# A nanobody at the surface of a DUF3011 protein

Our target is a DUF3011 domain-containing protein from Xanthomonadales, possibly just one domain of it. The site we will look at is a patch of strands and their adjoining loops.

Here is the target: MRCGVPEYWRGVRLVQQTSHAACVEGRSWGFDRAGIWVDKGCGGVFAAAGGWQPGPDWNRDFVVSCGSPQYRYYFCQVDVGARGRVLLQRQNSDSACVEGRTWGWNRAGIWVDKGCGAQFLVTRRW

And here is our starting binder, a nanobody of 118 residues: QVQLVETGGGLVQPGGSLKLSCAASGSISSFVFMGWYRQAPGKQRELVATMVDDRAGISEDSVKGRFTISRDNAKNTVYLQMNSLKPEDTAVYYCNAAPRRSTGEEYWGQGTQVTVSS

Computed backbone of the complex, before any changes:
Amino acid sequence: MRCGVPEYWRGVRLVQQTSHAACVEGRSWGFDRAGIWVDKGCGGVFAAAGGWQPGPDWNRDFVVSCGSPQYRYYFCQVDVGARGRVLLQRQNSDSACVEGRTWGWNRAGIWVDKGCGAQFLVTRRW
Amino acid sequence: QVQLVETGGGLVQPGGSLKLSCAASGSISSFVFMGWYRQAPGKQRELVATMVDDRAGISEDSVKGRFTISRDNAKNTVYLQMNSLKPEDTAVYYCNAAPRRSTGEEYWGQGTQVTVSS
């Protein structure tokens, strides 16, 4: 049986065993990029171990729509990561989307202005 | 050139509180984004809490309800109030900022150590 965890988890610890059957890491429970697995009757309460880290599959590509309502500056918050990038995939607005002038990005998101509205491809990477 | 300096770290018992400060050498109103990241030994730097303009943005799930980000424009400082601290919160905490019309540039502080230990 598997349980999903937030993508930010890089490690897991067993906080409390709730089953009669033994919970032994690597034998009756474990953690991998697919989440927490339990077997052989193990049950327990699990929590993130150590400091926060991205979980399995945190690196992924996805599309974000971001537009400049009323031709005003707007910031669409999205976690791009340290080694990620943002590319203009498709302009939706009549107003031009020009990187550096009417849109741009940083690790925390995408800014748009002057009526730029588009779909952006985010290649999120740590 | 903008510089960010974090203060307020230290040693605290589980359940305790700390307030981190990030002082900027320039006006923080020029940034669209300011945020706190943390890095535990041997781990990658992770997002903790963000502020977009004067509003709180994203926060990491494990800190929701415990950490609050705020700003004081007159002091050019962003704060992270950290309550109900847990050993898992032990890390170096970094302040990060990006200009409103960034094309990839960002600024980082040098970090402040937070240790949660009984």

Numbering runs sequentially along each chain, with no antibody scheme. On the target, the strands present Gln16, Phe75, Gln77, Asn106 and Trp111, while the loops add Tyr73, Asp79, Arg107, Ala108, Asp113 and Trp126. I will always say when a residue is the target's; the rest are the nanobody's.

All structures and binding effects here are computed, and none is measured. Each trial makes one or more substitutions in the best design so far, which we call the parent.

## CDR2 and the middle of CDR3

If we change Ile58 to Leu in CDR2, what we see is roughly steady predicted binding. The starting design has no reliable placement on the target, whereas this variant rests Leu58 against target Asp79. Moving the branch of this hydrophobic side chain brings no clear advantage by itself, so we keep the starting design.

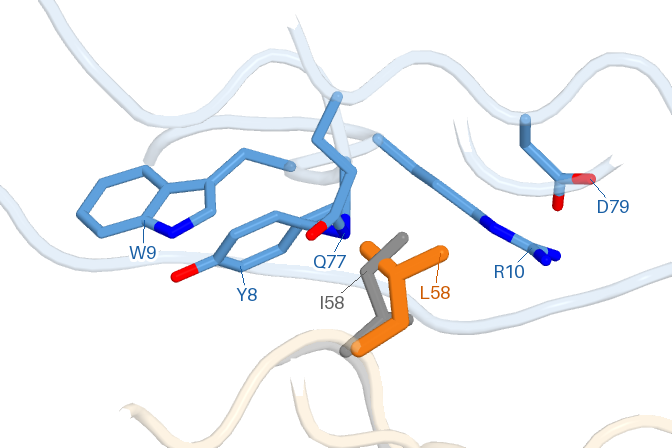
Ile58 to Leu near target Gln77 and Asp79, with the old binder overlaid on the new pose, the old side chain gray, the new one orange and target residues blue. Dashes in these pictures mark polar contacts in a single prediction; the text goes by what most predictions agree on, which may be fewer bonds.

The next trial pairs Ile58 to Leu with Arg101 to His in CDR3, and relative to the parent, predicted binding improves. Leu58 now lies against target Gln77 and makes a backbone hydrogen bond to it. His101 meets target Tyr73 and Trp111 and hydrogen-bonds to target Asp113. Since Leu58 alone made little difference, the histidine seems to matter, perhaps because a polar ring suits both aromatic neighbours and a carboxylate. We carry both substitutions forward.

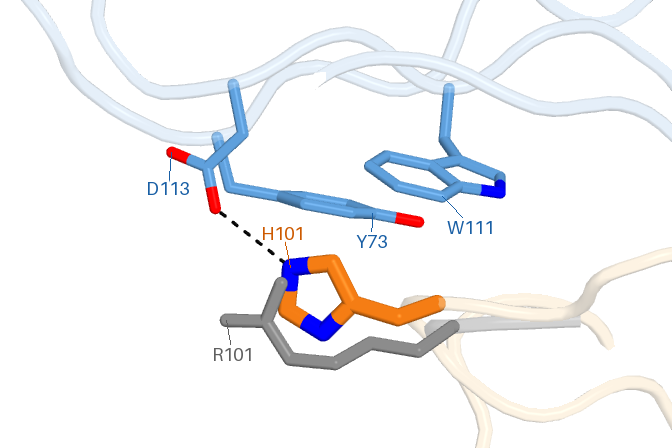
Arg101 to His, with target Tyr73, Trp111 and Asp113.

## Along CDR3

The variant with Glu106 to Tyr is predicted to associate far less readily than the parent. Glu106, late in CDR3, sits against target Arg107, and with tyrosine the nanobody has no dependable pose. A negative charge beside that arginine may be what is missing. We keep the glutamate.

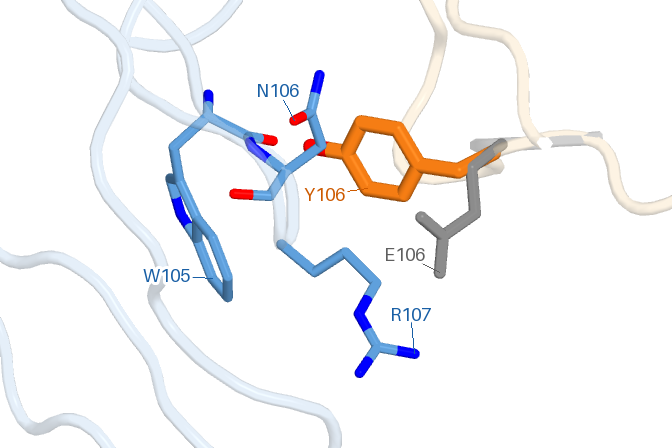
Glu106 to Tyr, overlaid on the parent's pose, with target Trp105, Asn106 and Arg107.

With Ala98 to Ile, the modelled association seems to improve greatly. Alanine, early in CDR3, only grazes target Asn106, while isoleucine packs against it, plausibly filling spare room. Two hydrogen bonds disappear, one from Ser102 to target Asn106 and one between the backbones of Gly104 and target Trp105, yet the packing apparently outweighs them. Ile98 joins the parent.

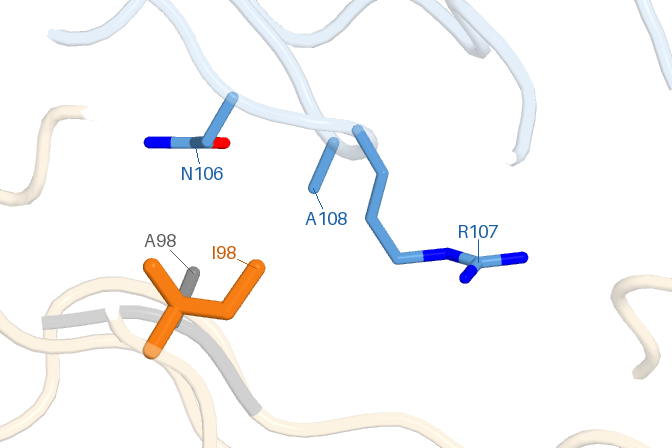
Ala98 to Ile, with target Asn106, Arg107 and Ala108.

Now take Arg100 to Tyr, whose predicted consequence for complex formation is a large loss. Both side chains lie against target Tyr73. The backbone hydrogen bond to that residue passes from position 100 to His101, and Thr103 gains contact with target Trp111. These modest changes do not explain so large a drop. The parent stays as it is.

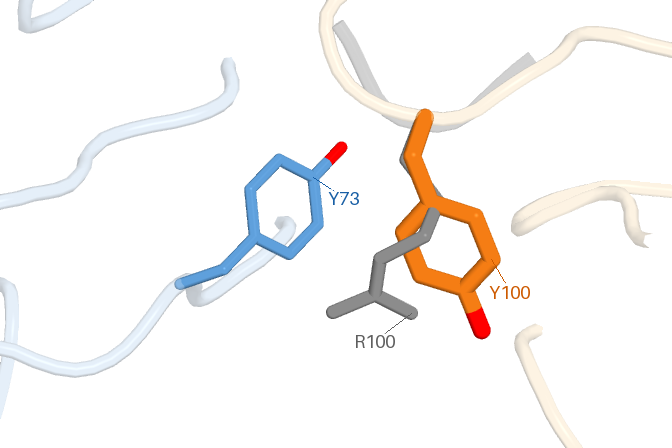
Arg100 to Tyr, beside target Tyr73.

Following Arg100 to Ile together with His101 to Met, computed affinity decreases sharply. The original pair engages target Tyr73, Trp111 and Asp113, but the variant cannot be placed with confidence. Methionine lacks histidine's ring and side-chain hydrogen-bond donor, which could matter, although we cannot separate the two substitutions. Neither is kept.

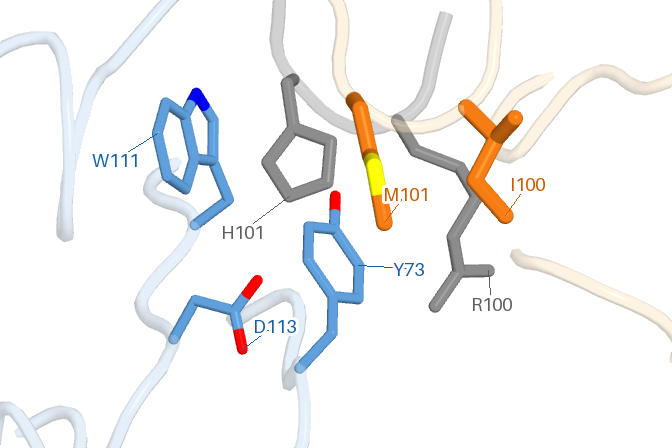
Arg100 to Ile and His101 to Met, overlaid on the parent's pose, with target Tyr73, Trp111 and Asp113.

If we introduce Ser102 to Asn, we see much looser predicted binding. Serine makes a backbone hydrogen bond to target Trp111, and with asparagine no convincing complex emerges. Asparagine has the same backbone groups, so I would infer that its larger side chain crowds or reshapes the loop. Serine stays.

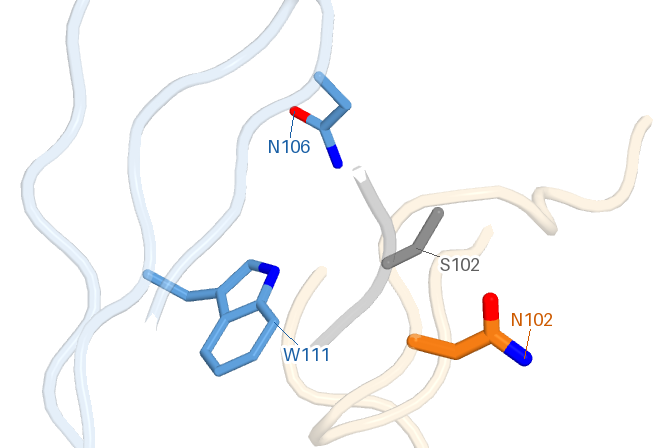
Ser102 to Asn, with target Asn106 and Trp111.

## CDR2 alongside CDR3

Next come Gly57 to Asn and Ile98 to Leu, and against the parent, predicted binding deteriorates badly. Gly57 in CDR2 brushes target Gln77, whereas Asn57 finds no lasting partner. Leu98 still meets target Asn106 and adds target Ala108, but the pose shifts. Gln44 reaches target Gln53 and Glu106 forms a salt bridge with target Arg107, while Leu58 loses its packing and hydrogen bond with target Gln77. Either substitution could be responsible, and we drop both.

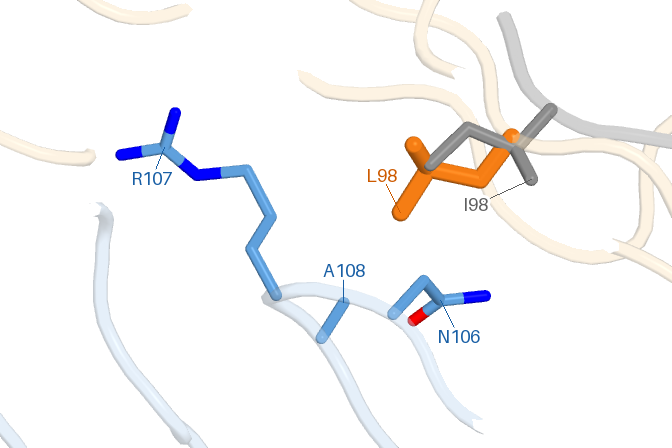
Ile98 to Leu, with target Asn106, Arg107 and Ala108.

The Asn96 to Gln variant is expected to bind far less readily than the parent. This position at the base of CDR3 makes only glancing contact with target Arg107, before and after. The amide gains one methylene of reach, but the contacts offer no explanation for the result. We retain Asn96.

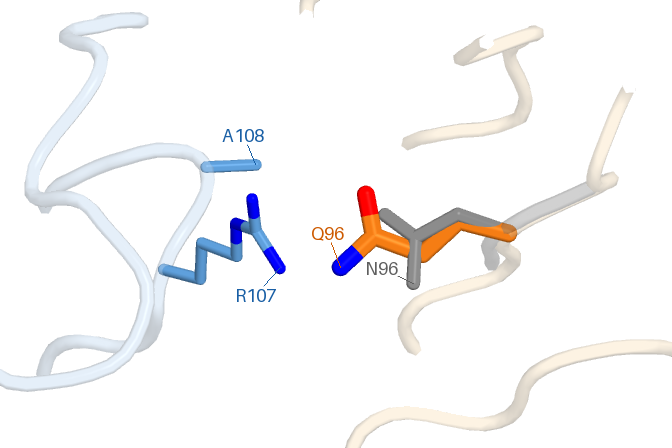
Asn96 to Gln, with the old binder overlaid on the new pose, near target Arg107 and Ala108.

With Gly57 to Met and His101 to Arg, the modelled association seems to deteriorate severely. Met57 packs against target Ile36 and Ala48 in a shifted pose. Arg101 keeps the aromatic contacts and forms a salt bridge with target Asp113, while target Arg107 gains a hydrogen bond from Asn96 and a salt bridge from Glu106. However, Thr50 and Leu58 both lose their hold on target Gln77.

Both trials replacing Gly57 thus pull Leu58 away from that glutamine. Glycine may permit the necessary loop shape, though neither trial isolates it. The parent is unchanged.

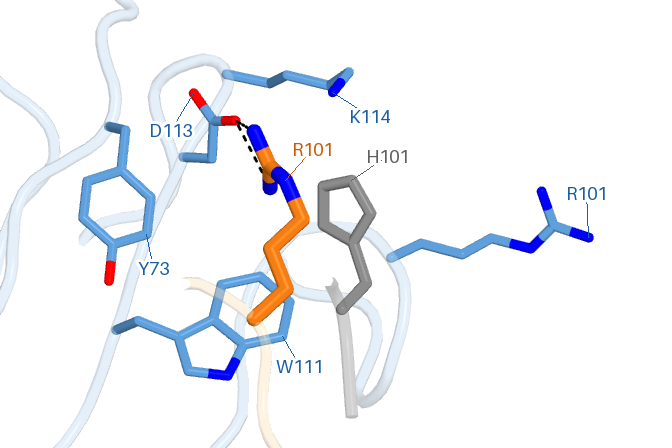
His101 to Arg, with target Tyr73, Trp111 and Asp113.

Consider Asp54 to Gly, whose computed consequence for complex formation is a gain. Neither residue has a steady contact with the target, so direct contacts cannot tell us why. Removing a charge or freeing the backbone might help CDR2 settle. We carry Gly54 forward.

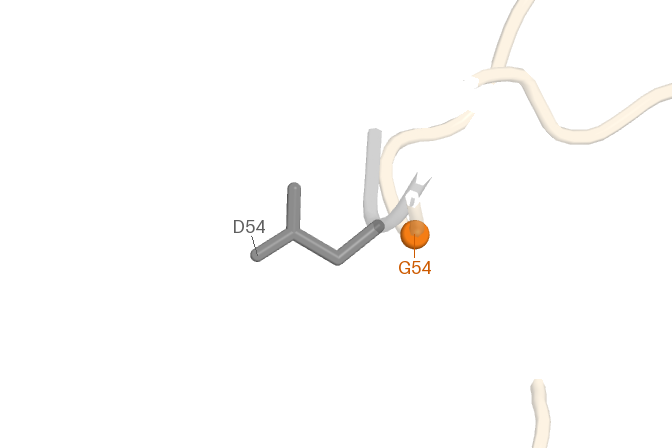
Asp54 to Gly, with no target residue close enough to draw.

## Around the aromatic residues and their neighbours

Following Arg100 to Tyr on this new parent, predicted affinity increases. As before, tyrosine lies against target Tyr73, and the backbone hydrogen bond passes to His101. Two aromatic rings are reasonable partners, yet this same substitution fared very poorly earlier. The parents differ only at position 54, so its value appears to depend on that background. Tyr100 is kept.

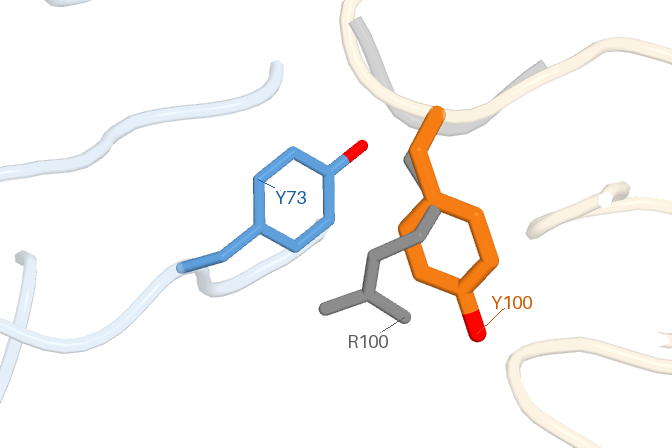
Arg100 to Tyr, next to target Tyr73.

If we change Leu58 to Tyr, we see far looser binding in the prediction. Leucine fits against target Gln16 and Gln77, with its backbone hydrogen bond to the latter. The tyrosine variant has no trustworthy pose, perhaps because its long, rigid ring cannot fit the same space. Leu58 stays.

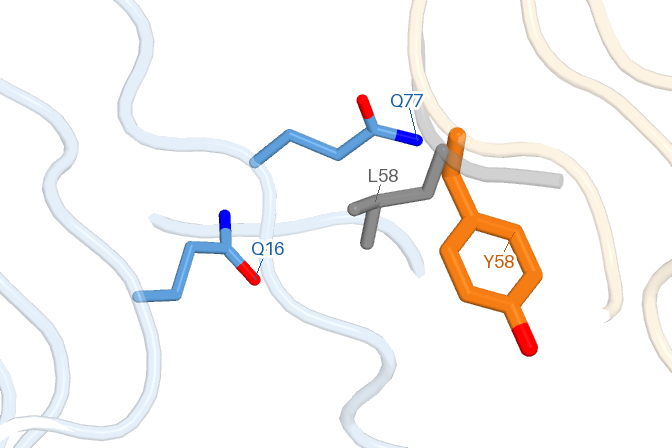
Leu58 to Tyr, overlaid on the parent's pose, with target Gln16 and Gln77.

For Phe33 to Lys in CDR1, predicted binding deteriorates greatly relative to the parent. Phenylalanine covers target Ala108, and with lysine the nanobody's placement becomes uncertain. A methyl group offers nothing to compensate a buried charge, which may explain the loss. We keep Phe33.

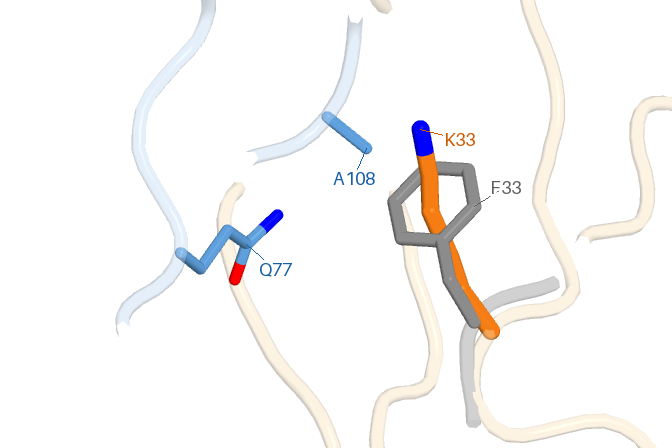
Phe33 to Lys, overlaid on the parent's pose, with target Gln77 and Ala108.

A variant combining Tyr100 to Leu and Ser102 to Trp is predicted to associate much less readily. In the parent, Tyr100 touches target Tyr73, and Ser102 makes backbone hydrogen bonds to target Asn106 and Trp111. The variant yields no reliable complex. The lost ring, the added bulk or both could be the cause, and neither substitution is retained.

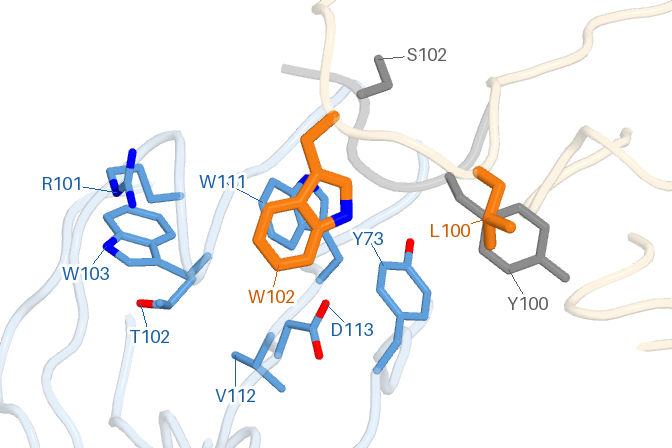
Tyr100 to Leu and Ser102 to Trp, overlaid on the parent's pose, with target Tyr73, Trp111 and Asp113.

With His101 to Glu and Ser102 to Trp, computed association seems to deteriorate steeply. Again there is no dependable pose. Glutamate would put a negative charge near target Asp113, histidine's hydrogen-bond partner, but the tryptophan shared with the previous trial might be disruptive enough alone. We leave both behind.

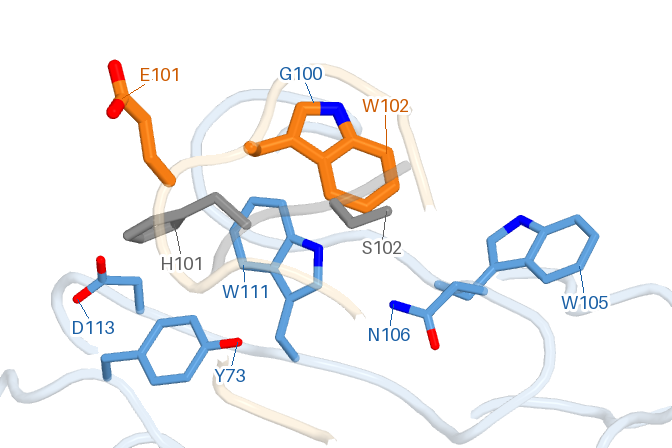
His101 to Glu and Ser102 to Trp, overlaid on the parent's pose, with target Tyr73, Asn106, Trp111 and Asp113.

Now take His101 to Tyr, which makes essentially no predicted difference to complex formation. Tyrosine preserves the packing with target Tyr73 and Trp111 and the hydrogen bonds to target Tyr73 and Asp113. It adds a backbone hydrogen bond to target Trp111 and packing against target Asp113. Elsewhere, Thr103 gains contact with target Trp111, while Val32 loses target Tyr73. Either polar ring seems to serve, and the parent keeps histidine.

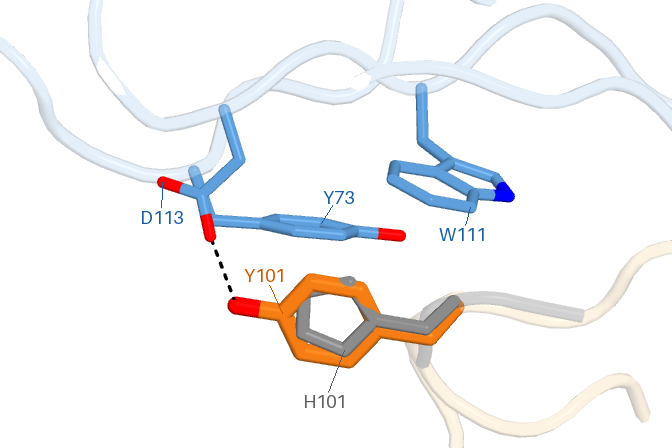
His101 to Tyr, with target Tyr73, Trp111 and Asp113.

Following Glu106 to Met, expected affinity falls far below the parent's. Glutamate only skims target Arg107 in this parent, yet the methionine variant cannot be reliably placed. Both uncharged replacements at this position fare badly, suggesting that the charge matters even without close contact. Glu106 stays.

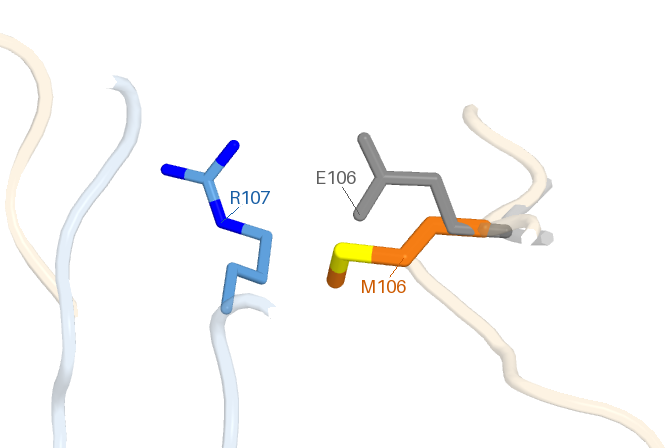
Glu106 to Met, overlaid on the parent's pose, with target Arg107.

## The whole interface

The best design overall carries Asp54 to Gly, Ile58 to Leu, Ala98 to Ile, Arg100 to Tyr and Arg101 to His. It has a confidently modelled interface and is predicted to bind far better than the start.

Here is its sequence: QVQLVETGGGLVQPGGSLKLSCAASGSISSFVFMGWYRQAPGKQRELVATMVDGRAGLSEDSVKGRFTISRDNAKNTVYLQMNSLKPEDTAVYYCNAIPYHSTGEEYWGQGTQVTVSS

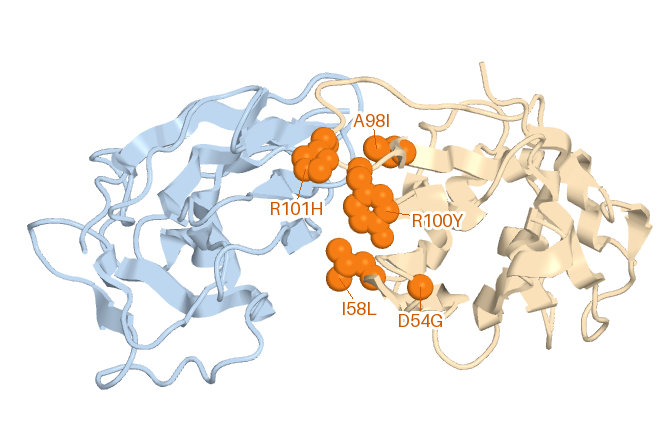
The final complex, with the target pale blue, the binder pale orange and side chains that differ from the start as orange spheres.

So what does this target want? In CDR3, the predictions favor isoleucine at 98 against target Asn106, and a hydrogen-bonding ring, histidine or tyrosine, at 101 among target Tyr73, Trp111 and Asp113. They favor keeping Asn96, the small Ser102, and the acidic Glu106 near target Arg107. Tyrosine at 100 is favored only once Gly54 is present.

In CDR2, they favor a pose in which Thr50, Val52 and Leu58 gather around target Gln77, probably helped by Gly57. CDR1 supplies hydrophobic cover, with Val32 on target Tyr73 and Phe75, and Phe33 on target Ala108. The framework contributes untested contacts: Gln44 and Glu46 with target Trp126, Leu47 with target Asp79, and Trp108 with target Arg107.

The predictions argue against lysine at 33, tyrosine at 58, glutamine at 96, larger residues at 102 and uncharged replacements at 106. They also caution us against trading the hold on target Gln77 for new salt bridges elsewhere.